Q: What surface does this minibinder cover on its target, the bacterial zinc-dependent sulfurtransferase SufU?

The target sequence is: MSALRELYQEVILDHGKAPRNFGKPESATCESNGHNPLCGDTVTIYLTVKDDIVEDVGFEGRGCAISIASASMMTEILRGKSVDEIRDMFERFHHMVTADEAANDGGYDDEDFEKLMVLSGVKEFPMRVKCATLAWHTMQAALKGNDQEVTTE

The 71-residue starting binder is: RRFLRELAFLLARVELLEKKGKYEKAYRLVRESQRLIKNSPYGGQPEVMELKPWLAYNEKKFKALAKIQNQ

A: It covers the target's N-terminal helix and a neighboring, largely helical patch, where nonpolar side chains lie among charged ones, many of them acidic. The binder's first helix makes most of the contacts. All structures and effects on binding described here come from computation, with none measured. Each round alters the best design so far, called the incumbent.

Q: What does L51V do?

A: Leu51, in the binder's third helix, rests against target Ala3 and Leu4. The predicted effect is negative, so the starting design stays. Valine keeps the Ala3 contact but loses Leu4, probably because its shorter side chain cannot reach both.

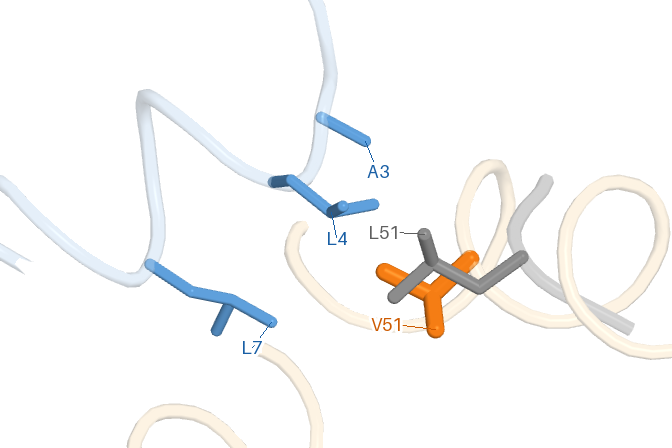
L51V is shown near target Ala3, Leu4 and Leu7, with the old side chain gray, the new one orange and target residues blue. The close-ups each come from a single predicted structure, whose polar contacts are dashed; the text goes by what most predictions agree on, which may be fewer bonds.

Q: How about R5N, R13M and K25R together?

A: In the first helix, Arg5 touches target Val11 and forms a salt bridge with Asp14, while Arg13 lies against target Lys115 and bridges to Glu111 and Glu114. Lys25, in the second helix, also pairs with Glu114. The variant is expected to be a far weaker binder and is dropped. It has no reliable bound structure. Losing the arginines' salt bridges is a plausible cause, though no single change can be blamed.

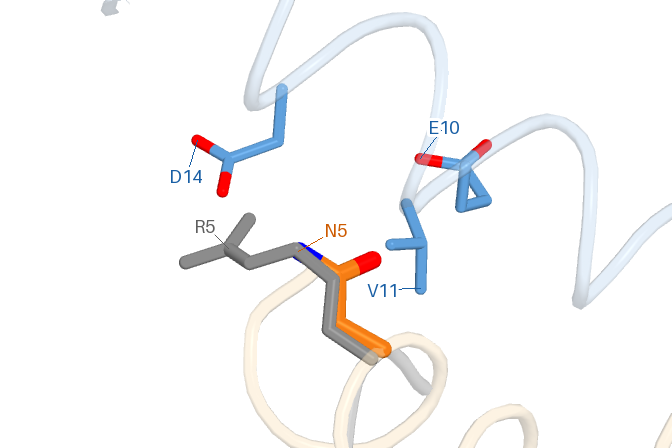
R5N is overlaid on the earlier design's pose beside target Glu10, Val11 and Asp14.

Q: What happens with L4R?

A: The binder's Leu4, early in the first helix, contacts target Leu7. This variant is superior by the score and becomes the incumbent. Arginine still touches Leu7 and adds a salt bridge to target Glu10. Its hydrocarbon stem apparently does the leucine's job while its charged tip reaches the acid.

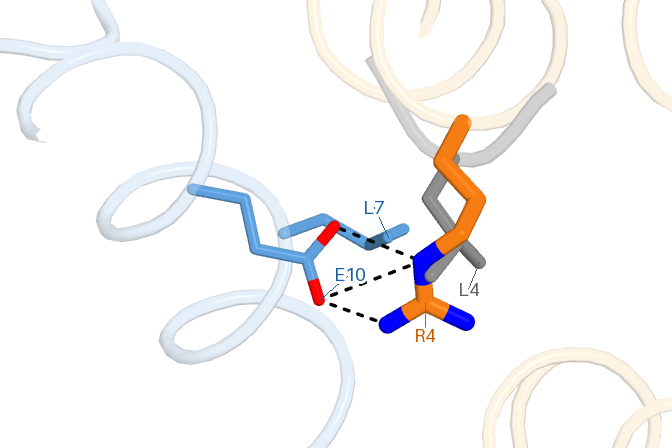
L4R appears with target Leu7 and Glu10.

Q: And E50N, in the third helix?

A: Glu50 lies against target Ala3. With asparagine there, the design is inferior by the score, and glutamate stays. The new side chain only grazes Ala3, which suggests that glutamate's extra length provides useful packing even without a salt bridge.

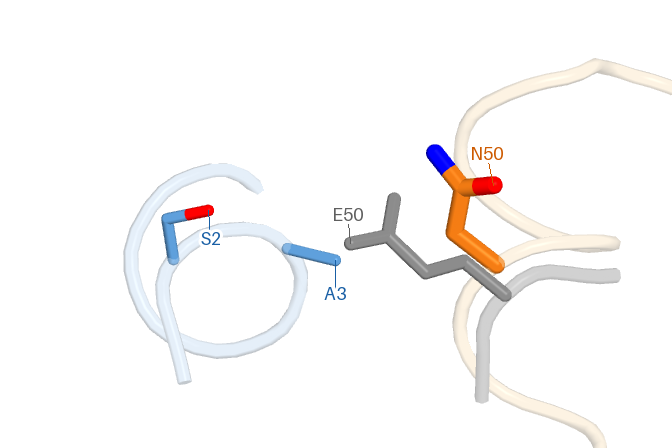
E50N is drawn beside target Ser2 and Ala3.

Q: What about E47T, one turn away?

A: Glu47 makes only faint contact with target Ala3 and Glu6. The predicted effect is positive, so T replaces it in the incumbent, alongside L4R. Threonine settles against target Ala3, Glu6 and Leu7 and hydrogen-bonds to Glu6, which also gains a salt bridge from binder Arg4. A small neutral hydrogen-bond donor probably suits this spot better than a second negative charge.

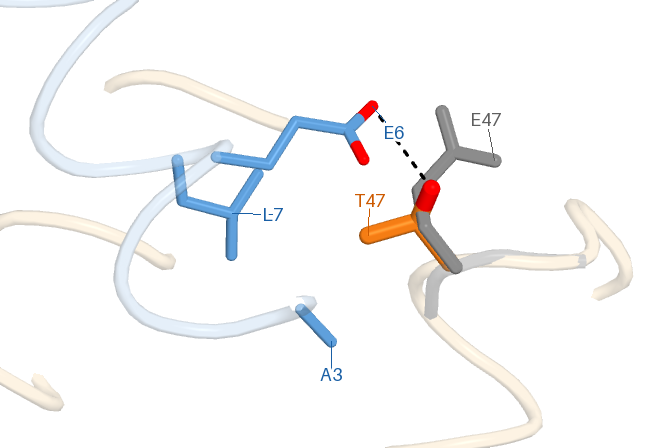
E47T is shown with target Ala3, Glu6 and Leu7.

Q: How does the charge reversal K25E fare?

A: Lys25 forms a salt bridge with target Glu114. The variant is expected to be a weaker binder, so lysine is kept. Glutamate finds no lasting contact with the target. The likely cost is the lost ion pair, perhaps with repulsion between the two acids.

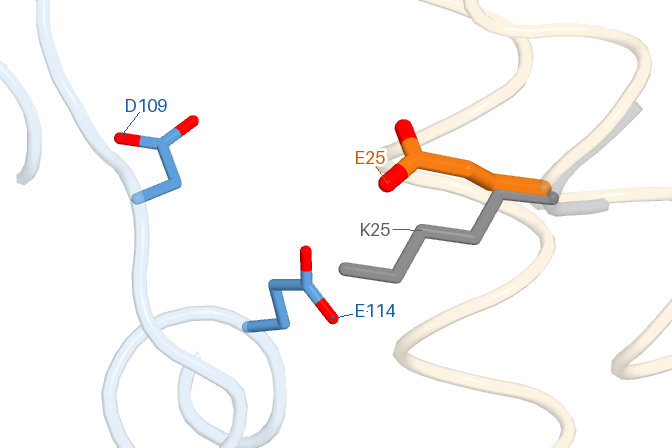
K25E appears with target Asp109 and Glu114.

Q: What does K20R do in the first helix?

A: Lys20 pairs with target Asp109 and hydrogen-bonds to the backbone of Tyr108. The score is essentially unchanged, and the incumbent stands. Arginine instead leans on target Asp105 and forms a salt bridge there, seemingly an even trade between acids in the same loop.

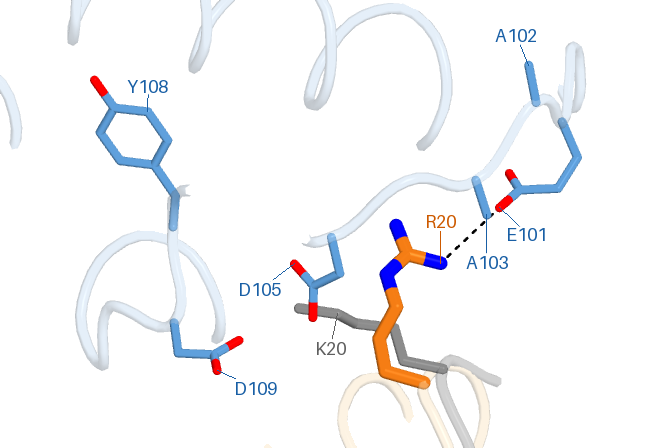
K20R is drawn by the target loop containing Asp105, Tyr108 and Asp109.

Q: What comes of combining R1S, F9L and L17N?

A: Arg1, at the binder's tip, has no stable target contact. In the first helix, Phe9 touches target Val11, Lys115 and Val118, and Leu17 touches target Glu114. The combination is expected to be a stronger binder, and all three changes are carried forward.

Ser1 makes a backbone hydrogen bond to target Glu10, Leu9 keeps Val11 and Lys115 but gives up Val118, and Asn17 hardly meets Glu114. Binder Arg5 and Ala8 also gain packing against target Val11 and Tyr8, respectively. The helix may be seating more closely, but the round does not show which change is responsible.

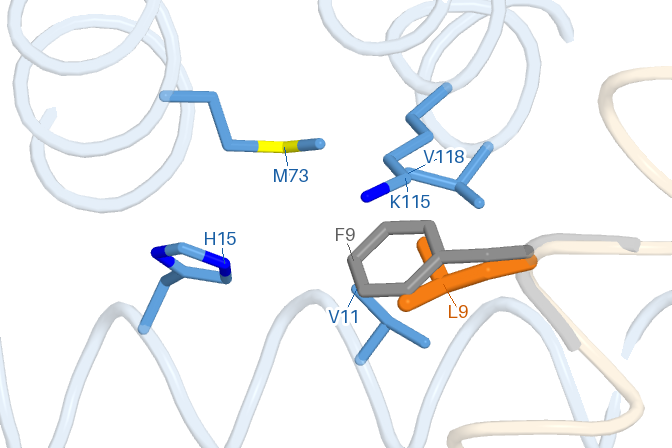
F9L is shown among target residues including Val11, Lys115 and Val118.

Q: And K20R on this new incumbent?

A: Here Lys20 touches target Asn104 and pairs with Asp109. Again the predicted effect is neutral, and lysine remains. Arginine bridges to target Asp105 and Glu114 and hydrogen-bonds to the Tyr108 backbone, but it also approaches the positive target Arg92, and binder Thr47 loses its packing against target Glu6. The gains and losses may cancel.

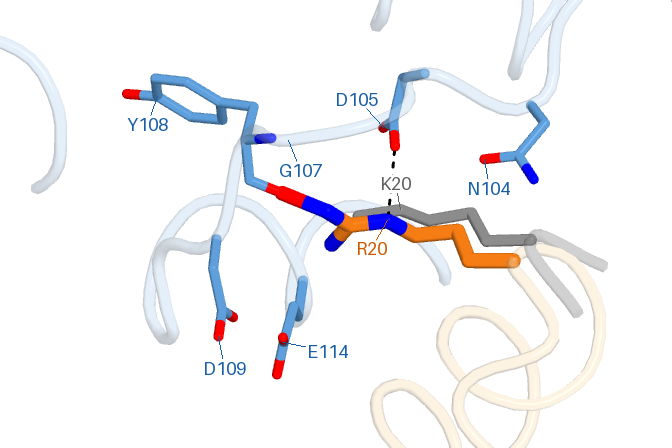
K20R appears with target residues including Asn104, Asp105, Asp109 and Glu114.

Q: What about A12W, midway along the first helix?

A: Ala12 sits against target Tyr8 and Met117, with a backbone hydrogen bond to Tyr8. The predicted effect is strongly negative, and alanine stays. The variant cannot be placed on the target with confidence, so its contacts are unknown. Most likely an indole ring does not fit where a methyl group meets the target so closely.

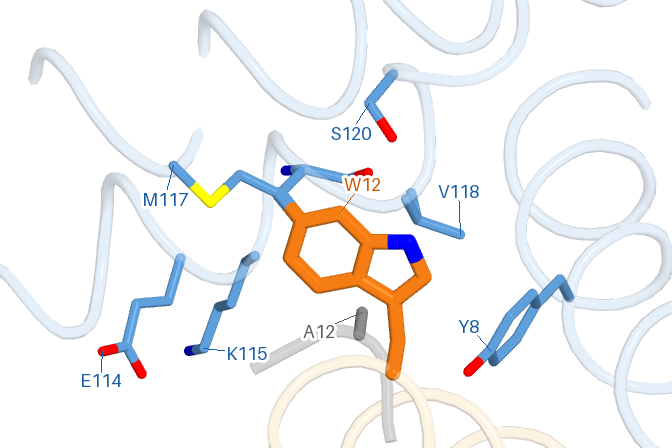
A12W is drawn amid target residues including Tyr8, Met117 and Val118.

Q: How does L11M, next door, compare?

A: Leu11 touches target Leu4, and its backbone hydrogen-bonds to target Tyr8. The two designs are about level by the score, so the incumbent holds. Methionine preserves both interactions, as might be expected of a similarly sized nonpolar residue. Elsewhere, binder Ala12 gains contact with target Lys115, while Thr47 loses packing against target Glu6.

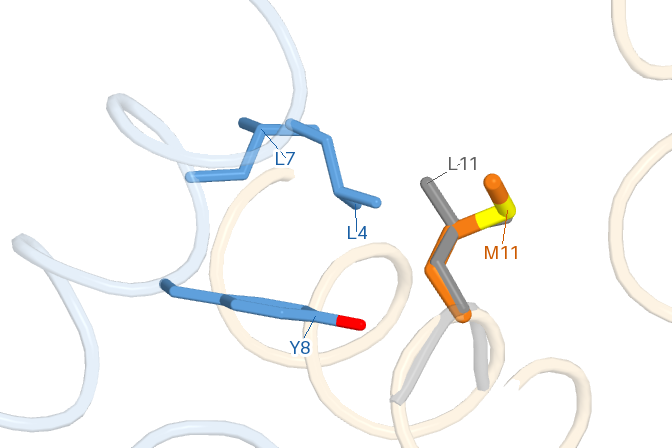
L11M is shown with target Leu4, Leu7 and Tyr8.

Q: And L11K at the same position?

A: It replaces the same leucine, with its contacts to target Leu4 and Tyr8. This variant is far inferior by the score and is set aside. Lysine touches both residues, but the backbone hydrogen bond disappears. Packing is also lost between binder Leu7 and target Leu7, Glu15 and target Met117, and Thr47 and target Glu6. A charge in this nonpolar patch probably unsettles the wider interface.

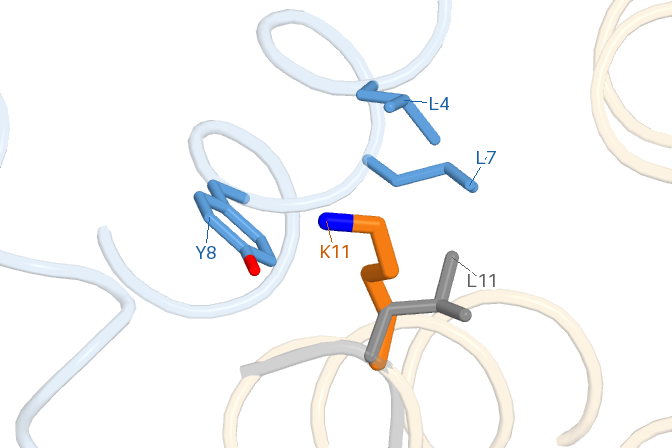
L11K appears beside target Leu4, Leu7 and Tyr8.

Q: What do L16M, L51V and P53A do together?

A: Leu16, in the first helix, nestles among target Met96, Phe113, Glu114 and Met117. In the third, Leu51 touches target Ala3 and Leu4, and Pro53 has no persistent contact. Predicted binding is about the same, and none of the changes is kept.

Met16 retains all of leucine's partners, Val51 only brushes the target's N-terminal residues, and Ala53 stays out of contact. Binder Ala12 picks up target Lys115 and Glu15 picks up packing with target Leu4 and Tyr8, while Arg5 loses target Val11. Since L51V alone is unfavorable in the starting design, something here may compensate for it.

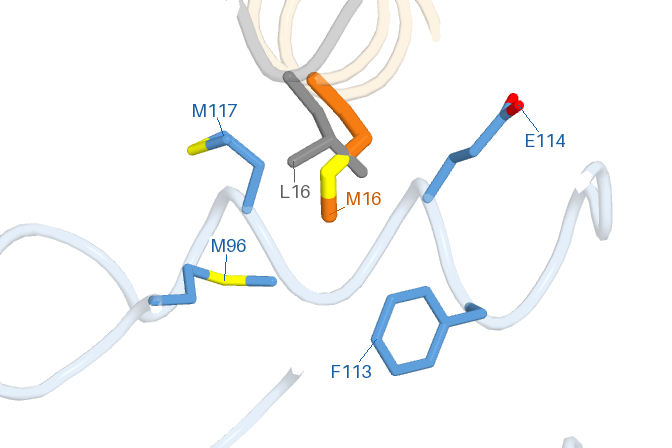
L16M is drawn with target Met96, Phe113, Glu114 and Met117.

Q: What about a round with L16F, K19R and L51Y?

A: Leu16 and Leu51 begin with the contacts just described. Lys19, in the first helix, touches target Met117 and pairs with Glu101, close to the positive Lys123. The variant is expected to be a weaker binder, leaving the incumbent in place.

Phe16 keeps the same partners. Tyr51 touches target Ala3, Leu4 and Leu7 and hydrogen-bonds to the Ala3 backbone, and binder Trp54 reaches target Leu4. However, Arg19 loses Glu101 and lies near target Arg5 and Lys123. Binder Ser1 loses its hydrogen bond, Arg4 its bridge to target Glu6, and binder Arg5 its contact with target Val11. The bulkier residues may shift the binder, though their effects cannot be separated.

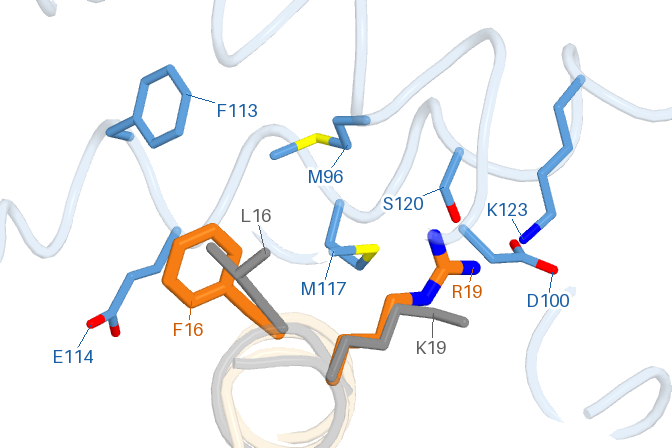
L16F and K19R are shown with target residues including Met96, Phe113, Met117 and Lys123.

Q: How do R4V, L11N and A12L fare?

A: Arg4 bridges to target Glu6 and Glu10 and touches Leu7. Leu11 contacts target Leu4, Ala12 contacts target Tyr8 and Met117, and both make backbone hydrogen bonds to Tyr8. The predicted effect is negative and large, so all three changes are discarded. No dependable bound structure emerges. Crowding at position 12 would agree with A12W, but lost salt bridges or a polar residue at position 11 could also contribute.

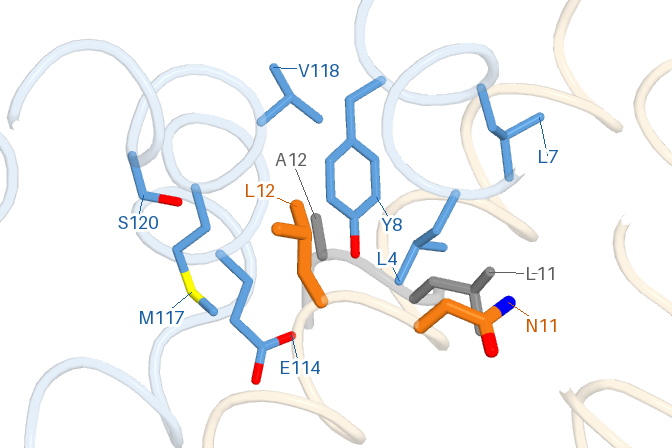
A12L and L11N appear among target residues including Leu4, Tyr8 and Met117.

Q: What does E15V do?

A: Glu15, in the first helix, hydrogen-bonds to target Tyr8 and rests on Met117. The score hardly moves, and glutamate stays. Valine only skims target Leu4, Tyr8 and Met117. The backbone hydrogen bonds from binder Leu11 and Ala12 to Tyr8 vanish, as does Arg13's packing against target Lys115. The contacts do not explain why these losses cost so little.

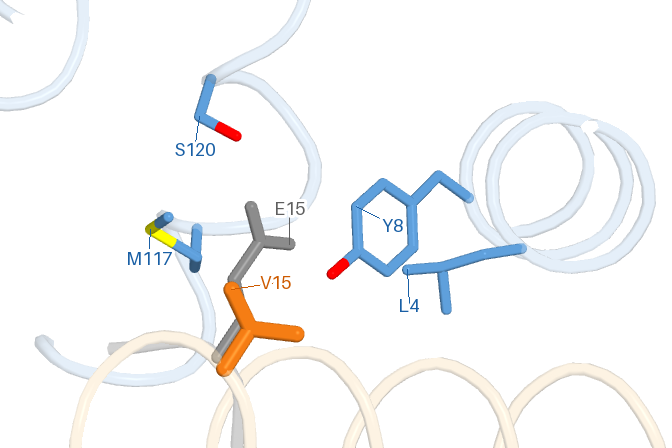
E15V is drawn with target Leu4, Tyr8, Met117 and Ser120.

Q: Which design ranks best overall?

A: The one carrying R1S, L4R, F9L, L17N and E47T. It is expected to be a far stronger binder than the starting design, and its interface is modelled with confidence.

Its sequence is: SRFRRELALLLARVELNEKKGKYEKAYRLVRESQRLIKNSPYGGQPTVMELKPWLAYNEKKFKALAKIQNQ

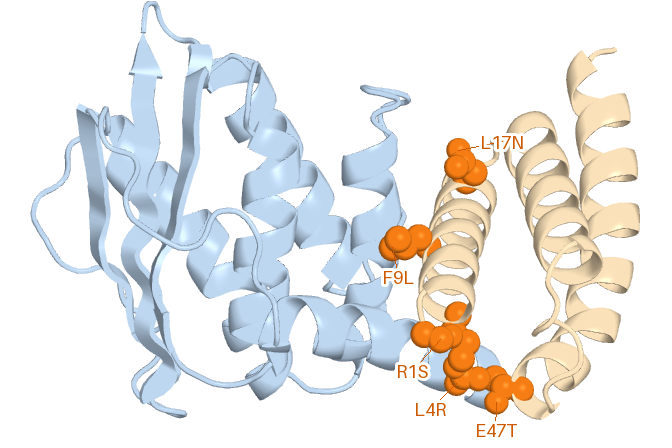
The whole final complex is shown with the target pale blue, the binder pale orange and the side chains that differ from the start as orange spheres.

Q: So what does this target want from a binder?

A: The predictions favor a helix with a nonpolar center laid against target Leu4, Leu7, Tyr8 and Met117. That means leucine or methionine at binder position 11, a small alanine at 12, and a hydrophobic residue such as leucine at 16, facing target Met96 and Phe113.

Around that center, they favor positive side chains facing the target's acids: Arg4 for Glu6 and Glu10, Lys25 for Glu114, and either lysine or arginine at 20 for the acidic loop. Binder Arg5 and Arg13 probably matter too, though they are changed only in combination. On the third helix, Thr47, Glu50 and Leu51 are the preferred partners for the target's N-terminal helix.

The predictions argue against bulk at binder position 12, lysine at 11, glutamate at 25 or 47, and shortening 50 or 51 in isolation. Extra contacts at one position are no guarantee of better predicted binding, so each change has to be judged across the whole interface.